How does a binder get a grip on a site built mostly from loops, where greasy side chains lie among charged and polar ones? It has to cover the nonpolar surface without stranding a charge away from water. That is the problem a bacterial RidA family protein poses here for a nanobody. All structures and outcomes below are computed rather than measured, so experiments might show something different.

Target sequence: MARRSIDIEGFEHSNPIPAATRVGPLVMSSITPPFNPGGRSVPDTLEEQIDNLFTHVGKMLEAAGASWDHMAKMTFYVTDPVASRNALNGPWERFFPDPQSRPARHNLQVPDTGGKVLISCTFVAYVED

Starting nanobody: EVQLVESGGGLVQPGGSLRLSCAASGFTISDYDMYWVRQAPGKGLEWVSEIEAGTDTTKYPDSVKGRFTISRDNAKNTLYLQMNSLRPEDTAVYYCAKDDFDESSPPKLYRGQGTLVTVSS

Computed backbone of the complex, before any changes:
Amino acid sequence: MARRSIDIEGFEHSNPIPAATRVGPLVMSSITPPFNPGGRSVPDTLEEQIDNLFTHVGKMLEAAGASWDHMAKMTFYVTDPVASRNALNGPWERFFPDPQSRPARHNLQVPDTGGKVLISCTFVAYVED
Amino acid sequence: EVQLVESGGGLVQPGGSLRLSCAASGFTISDYDMYWVRQAPGKGLEWVSEIEAGTDTTKYPDSVKGRFTISRDNAKNTLYLQMNSLRPEDTAVYYCAKDDFDESSPPKLYRGQGTLVTVSS
């Protein structure tokens, strides 16, 4: 099965890595930043950053020929695990409203480097034929 | 290669002013949110200003608002911090920074080696 690199208009990596890749039914992302679409600016609030992540992931899924229903796992890299877990629950229930059909979720704490990024993510999706 | 080189620090009396410069190379400064951060002796990093990519909207924490001004000269690929009404608590090593959000996980700030500002009578 050929591997296909996936890019979106919302942001660009400066190293030679794609936004995501698809190999057969499997879609996996590189690290996804909370950038405002179309640039590298980062909004001030955790809630706005989460909205940007879900916007970018949605575009990557669409470009991969996938949907939110194919999401298997999202991993979030966060500076404050408690605040991020609490802020994620609303969007999580909106995008995955069926409590019997939700992806795996994990938050991993990363060092606070003094910048504006509070949250970034990766995902794994699986597309059934 | 990405490089950030800060300059313009020095010894200044309380109430004085300094202008810091940051010469950037290896990337186009206007494409990125740019920051000044500082580290006082024995303390962690503190964000002190930001200028947003595209809009040039500036932001400051309350501790420096009204006294510090961030700006950039895109033709010279250089970031500036004008510091007025300096206080002893502004004594720190000052760094210019950008997000080094590429393949690194976690995201981190890329910053230069810094320039020392000492505010004392």

Residues are numbered sequentially along each chain, not by an antibody scheme. Each candidate is compared with the working design, the best so far, which at first is the starting nanobody.

What happens with arginine in place of Glu50, in the binder's CDR2? The starting design has no reliable placement on the target, so this glutamate has no known partner.

Prediction: The candidate ranks about level, and the swap is dropped. Reversing the charge leaves the pose just as uncertain.

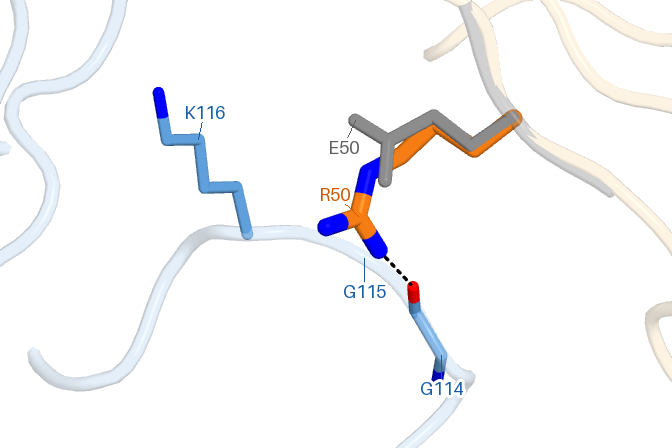
Arginine (orange) in place of binder Glu50 (gray) is shown with target Gly114, Gly115 and Lys116 (blue), the old binder laid onto the new pose. Here and below, any dashes link polar atoms that lie close in one sampled model; the text goes by what most predictions agree on, which may be fewer bonds.

How does glutamine in place of Tyr32, in the binder's CDR1, fare? An aromatic ring with no assignable contacts gives way to a flexible amide.

Prediction: The ranking hardly moves, so tyrosine stays. The nanobody still lacks a settled position from which to read contacts.

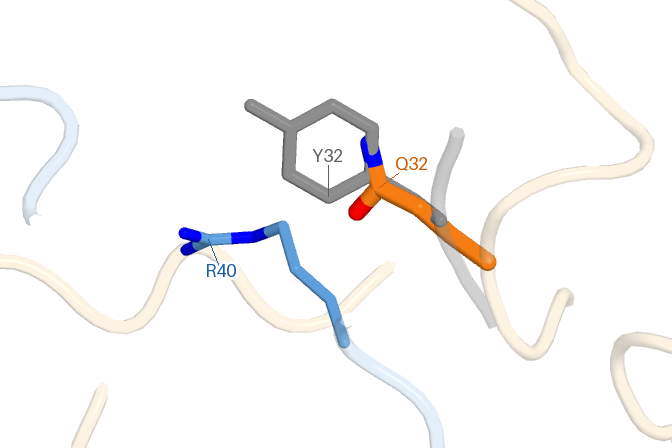
Glutamine in place of binder Tyr32 is shown with target Arg40.

What about phenylalanine in place of Pro107, in the binder's CDR3? This frees the backbone and adds a large nonpolar ring where the proline's contacts are unresolved.

Prediction: There is no clear predicted gain or loss, and proline is kept. The added ring brings no dependable pose.

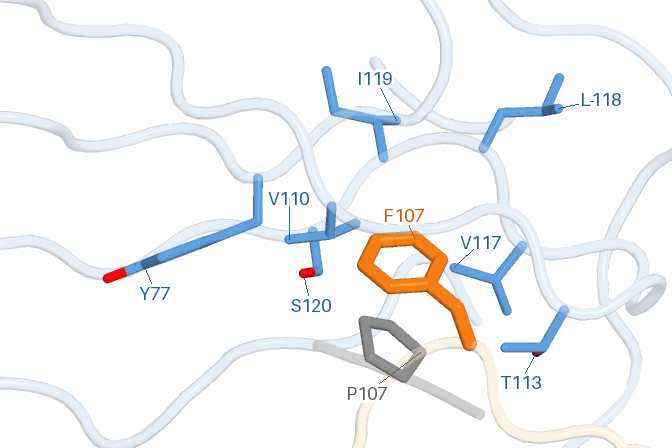
Phenylalanine in place of binder Pro107 is shown with target Tyr77, Val110, Thr113 and Val117.

What follows from histidine in place of Asp33, in the binder's CDR1? A small acid, its partners unknown, becomes a mostly neutral ring.

Prediction: This candidate ranks lower and is set aside. Neither version docks convincingly, so contacts cannot explain the drop.

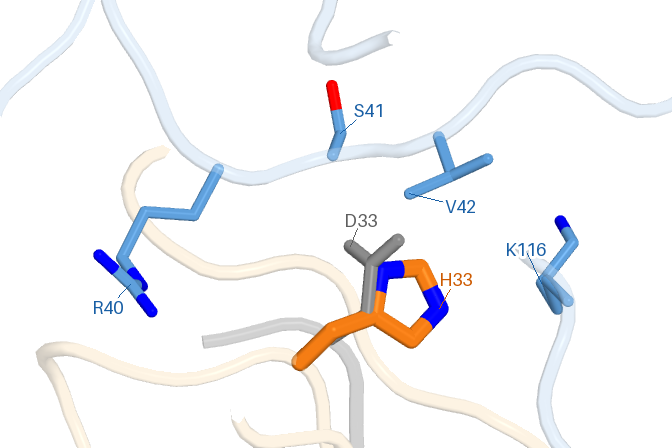
Histidine in place of binder Asp33 is shown with target Arg40, Ser41, Val42 and Lys116.

What does leucine in place of Asp99 do in the binder's CDR3? The aspartate has no defined contacts, and leucine is similarly branched but nonpolar.

Prediction: The predicted gain is large, and this becomes the working design. A credible pose emerges, with Leu99 resting against target Phe35. Leucine probably suits that aromatic surface, whereas a carboxylate would have to shed water for little in return.

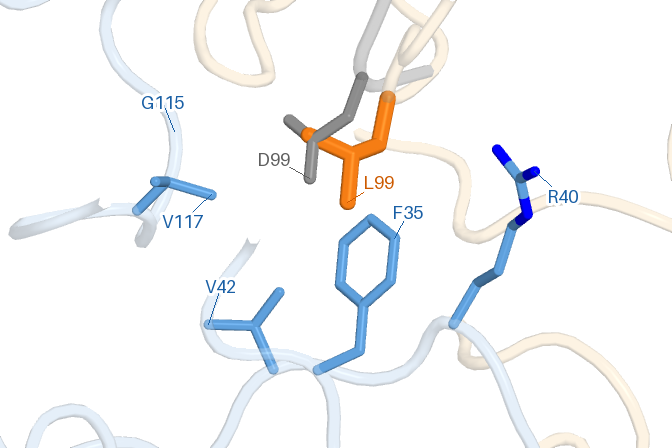
Leucine in place of binder Asp99 is shown with target Phe35, Arg40, Val42 and Val117.

With Leu99 carried forward, how does serine in place of Phe101 compare? This binder CDR3 ring lies against target Ile31, Pro33 and Phe35, and the residue makes a backbone hydrogen bond to target Arg40.

Prediction: The candidate underperforms badly in silico and is discarded. Its pose becomes uncertain, likely because a small hydroxyl side chain cannot cover the nonpolar patch.

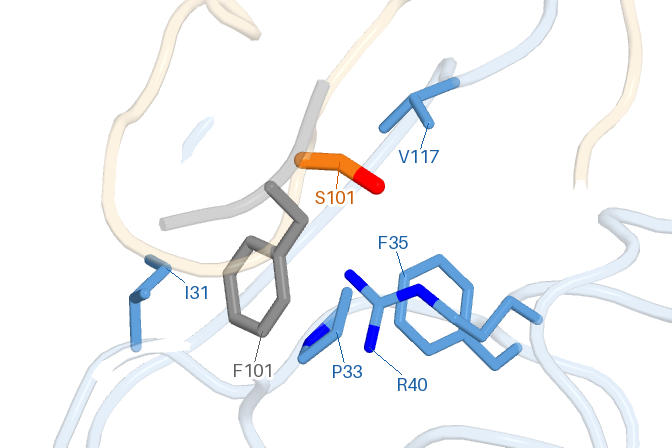
Serine in place of binder Phe101 is shown with target Ile31, Pro33, Phe35 and Arg40.

And valine in place of Phe101? Here the binder ring that meets target Ile31, Pro33 and Phe35 is exchanged for a compact hydrocarbon.

Prediction: Valine ranks far lower too, and phenylalanine remains. No trustworthy placement survives. Taken with serine, this suggests that greasiness alone is insufficient and that the ring's size and shape matter.

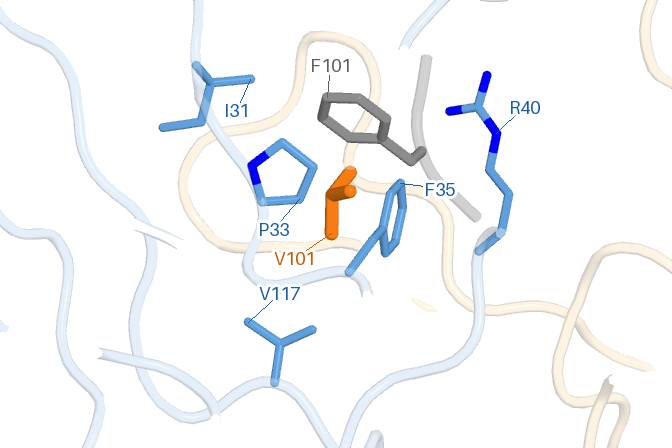
Valine in place of binder Phe101 is shown with target Ile31, Pro33, Phe35 and Val117.

What comes of tyrosine in place of Pro106? This binder CDR3 proline nestles against target Ile31 and Tyr77, and tyrosine offers them an aromatic face.

Prediction: A large predicted loss rules the swap out. The nanobody no longer has a clear pose. Tyrosine may be too bulky, or the loop may depend on proline's restricted backbone.

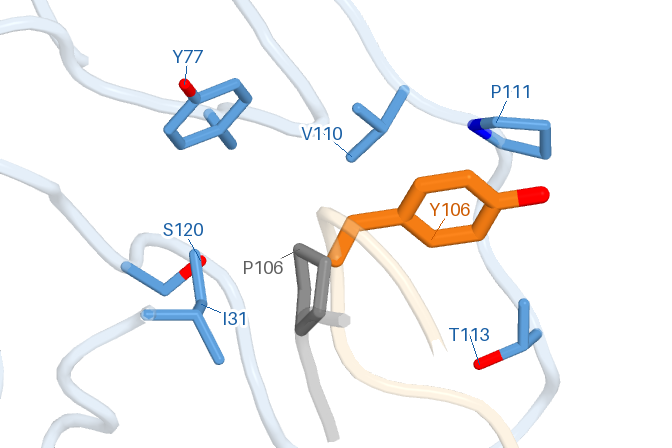
Tyrosine in place of binder Pro106 is shown with target Ile31, Tyr77, Val110 and Ser120.

How about isoleucine in place of Pro106? The binder side chain touching target Ile31 and Tyr77 stays aliphatic but is now branched.

Prediction: It falls far below the working design, which keeps proline. Again the placement is unresolved. Since an aliphatic replacement also fares poorly, proline's compact ring and the bend it imposes look more important than hydrophobicity alone.

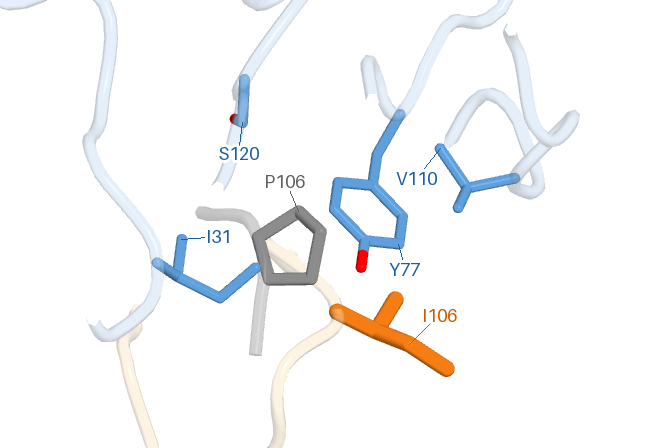
Isoleucine in place of binder Pro106, laid onto the earlier design's pose, is shown with target Ile31, Tyr77, Val110 and Ser120.

What is the effect of proline in place of Tyr35, in the binder's CDR1? This tyrosine makes no consistent contact with the target.

Prediction: The candidate ranks far lower and is not kept. The pose loses definition, though no lost contact accounts for that. Proline lacks a backbone amide hydrogen and might disturb the nanobody's fold, or the tyrosine ring itself may be needed.

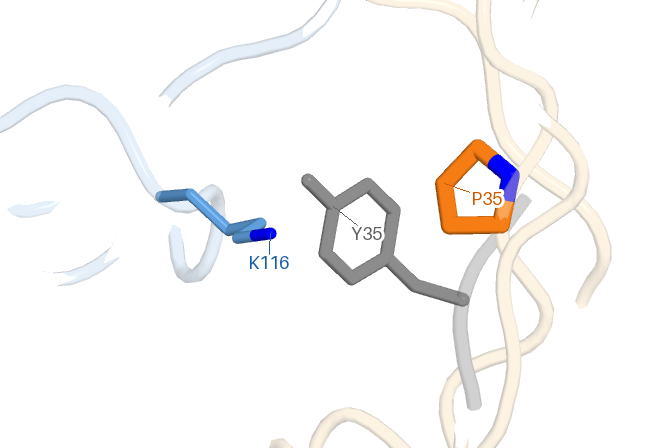
Proline in place of binder Tyr35 is shown with target Lys116.

What about leucine in place of Tyr35? The same binder position, with no regular target partner, now keeps an ordinary backbone and a sizeable side chain.

Prediction: Leucine also brings a large predicted loss, so tyrosine stays. With the pose again uncertain, proline's backbone cannot be the whole story. The tyrosine may support the binder's own loops, although the target contacts do not establish this.

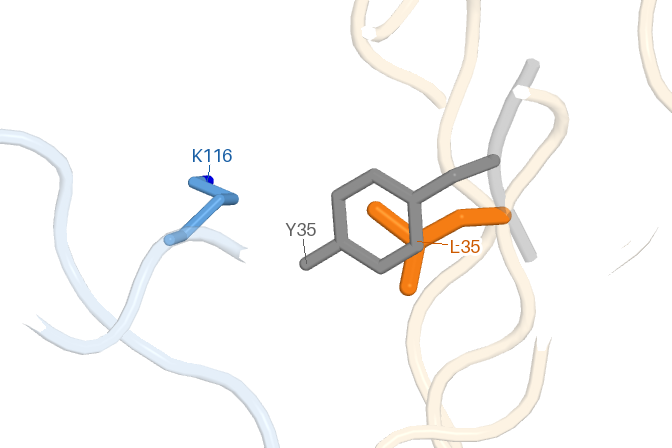
Leucine in place of binder Tyr35 is shown with target Lys116.

How does valine in place of Ser104 turn out? This binder CDR3 serine only grazes target Ile17 and Ile31, both nonpolar like valine.

Prediction: It underperforms by a wide margin in silico, and serine is retained. There is no reliable pose to inspect. Perhaps the loop needs a small or polar residue here, and valine's branching close to the backbone distorts it.

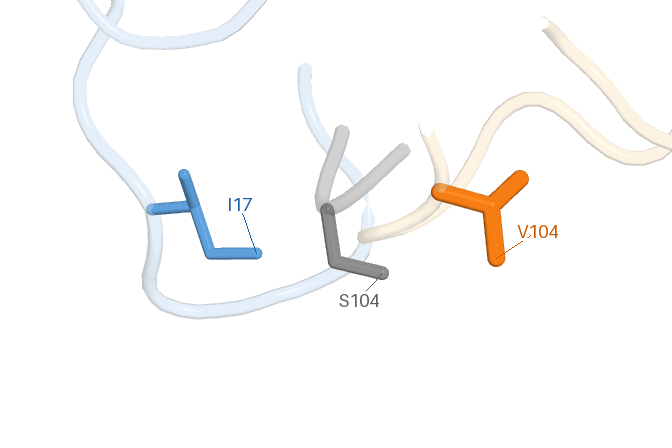
Valine in place of binder Ser104, laid onto the earlier design's pose, is shown with target Ile17.

What happens with threonine in place of Lys108? The long, positive side chain in the binder's CDR3 leans on target Thr113, and its replacement is short and neutral.

Prediction: This candidate ranks far higher and becomes the working design. Thr108 still touches target Thr113, while elsewhere binder Tyr35 now meets target Lys116 and binder Phe101 adds packing against target Arg40. Shedding length or positive charge plausibly lets the whole interface seat more closely.

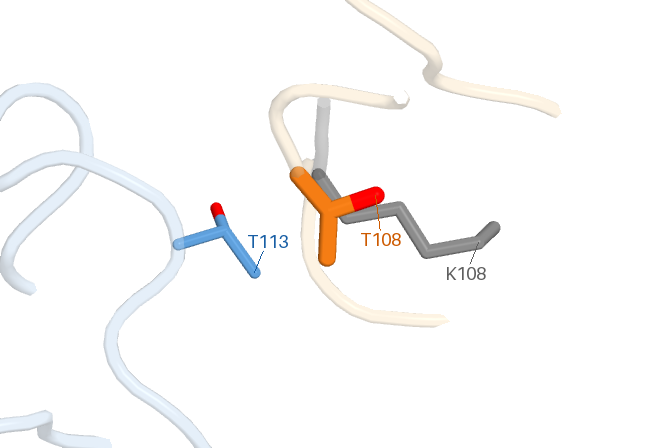
Threonine in place of binder Lys108 is shown with target Thr113.

On a binder carrying Leu99 and Thr108, what does tryptophan in place of Asp33 do? The CDR1 aspartate just brushes target Arg40 and Ser41.

Prediction: The candidate outperforms the working design in silico and takes over. Trp33 lies against both of those target residues, and its broad ring probably covers surface that aspartate scarcely reaches. Histidine ranks lower here, but it is smaller and its comparison involves a binder with no settled pose.

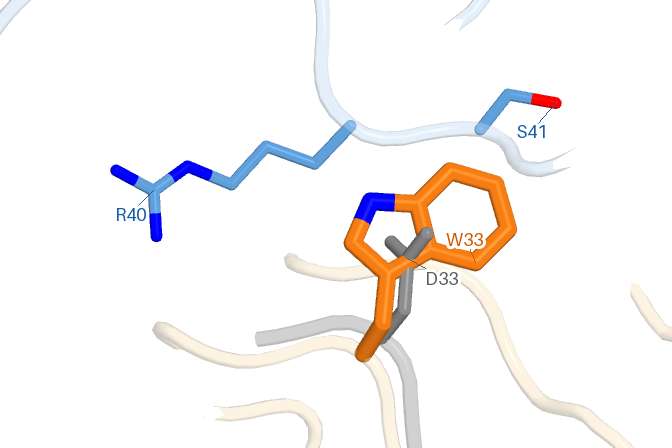
Tryptophan in place of binder Asp33 is shown with target Arg40 and Ser41.

With Trp33 also in the binder, how does methionine in place of Pro106 fare? The proline still contacts target Ile31 and Tyr77, and methionine is nonpolar, unbranched and adaptable.

Prediction: The predicted loss is steep, and the swap is rejected. As with tyrosine and isoleucine, no firm pose remains, strengthening the inference that this spot needs proline's particular geometry.

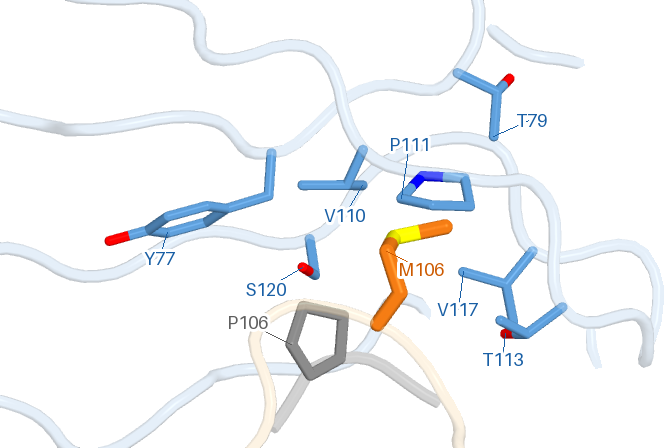
Methionine in place of binder Pro106 is shown with target Tyr77, Thr79, Val110 and Ser120.

What results from methionine in place of Phe101? The binder's ring now touches target Ile31, Pro33, Phe35 and Arg40, with the backbone hydrogen bond to Arg40 intact. Methionine offers nearly as much bulk in a flexible chain.

Prediction: It ranks far lower, so phenylalanine is kept. The nanobody adopts a different pose, with Met101 against target Phe35 and Val117. Alongside serine and valine, this suggests that a flat, rigid ring helps fix the binder's orientation.

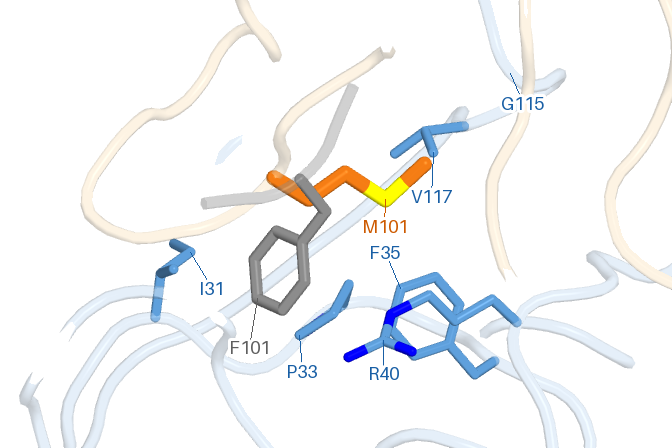
Methionine in place of binder Phe101 is shown with target Ile31, Pro33, Phe35, Arg40 and Val117.

The best design overall carries tryptophan in place of Asp33, leucine in place of Asp99 and threonine in place of Lys108. It far outperforms the starting nanobody in silico, and its interface is modelled with confidence.

Final sequence: EVQLVESGGGLVQPGGSLRLSCAASGFTISDYWMYWVRQAPGKGLEWVSEIEAGTDTTKYPDSVKGRFTISRDNAKNTLYLQMNSLRPEDTAVYYCAKLDFDESSPPTLYRGQGTLVTVSS

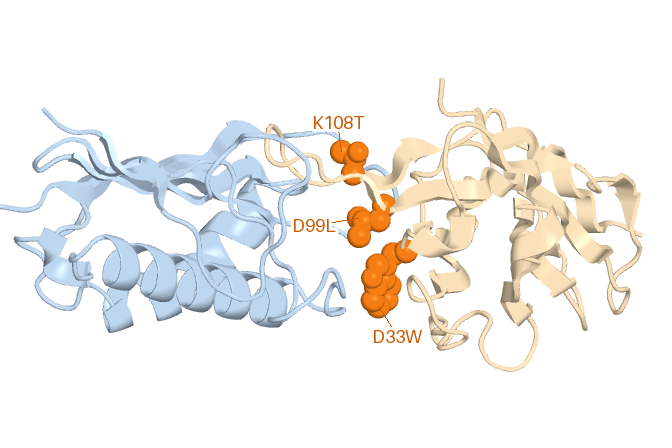
The final complex is shown with the target in pale blue, the binder in pale orange and the side chains that differ from the start as orange spheres.

Against this target, the predictions favor a CDR3 that covers nonpolar surface with closely fitting side chains. That means leucine at binder position 99 against target Phe35, and phenylalanine at 101 across target Ile31, Pro33, Phe35 and Arg40. Proline is preferred at binder position 106, beside target Ile31 and Tyr77, and short, neutral threonine at 108, beside target Thr113. In CDR1 they favor large aromatics, with binder Trp33 on target Arg40 and Ser41, and binder Tyr35 on target Lys116.

Other contacts complete the modelled interface, though no swap tests them in this pose. Binder Pro107 rests on target Pro33, Phe35 and Val117. Salt bridges join binder Glu103 to target Arg40, binder Glu50 to target Lys116, and binder Lys59 to target Asp44, although Lys59 also lies near the like charge of target Lys116. Binder Asp102 and Glu103 hydrogen-bond to target Asn15, while binder Leu109 and the framework's Val37, Leu45 and Trp47 hold the target loop running from Thr113 to Lys116.

The predictions argue against aspartate at binder position 99 and lysine at 108, and against giving up the rings of binder Phe101, Pro106 or Tyr35. They also caution against treating a lightly engaged residue such as binder Ser104 as free to change, or assuming that any greasy side chain will suit a greasy patch.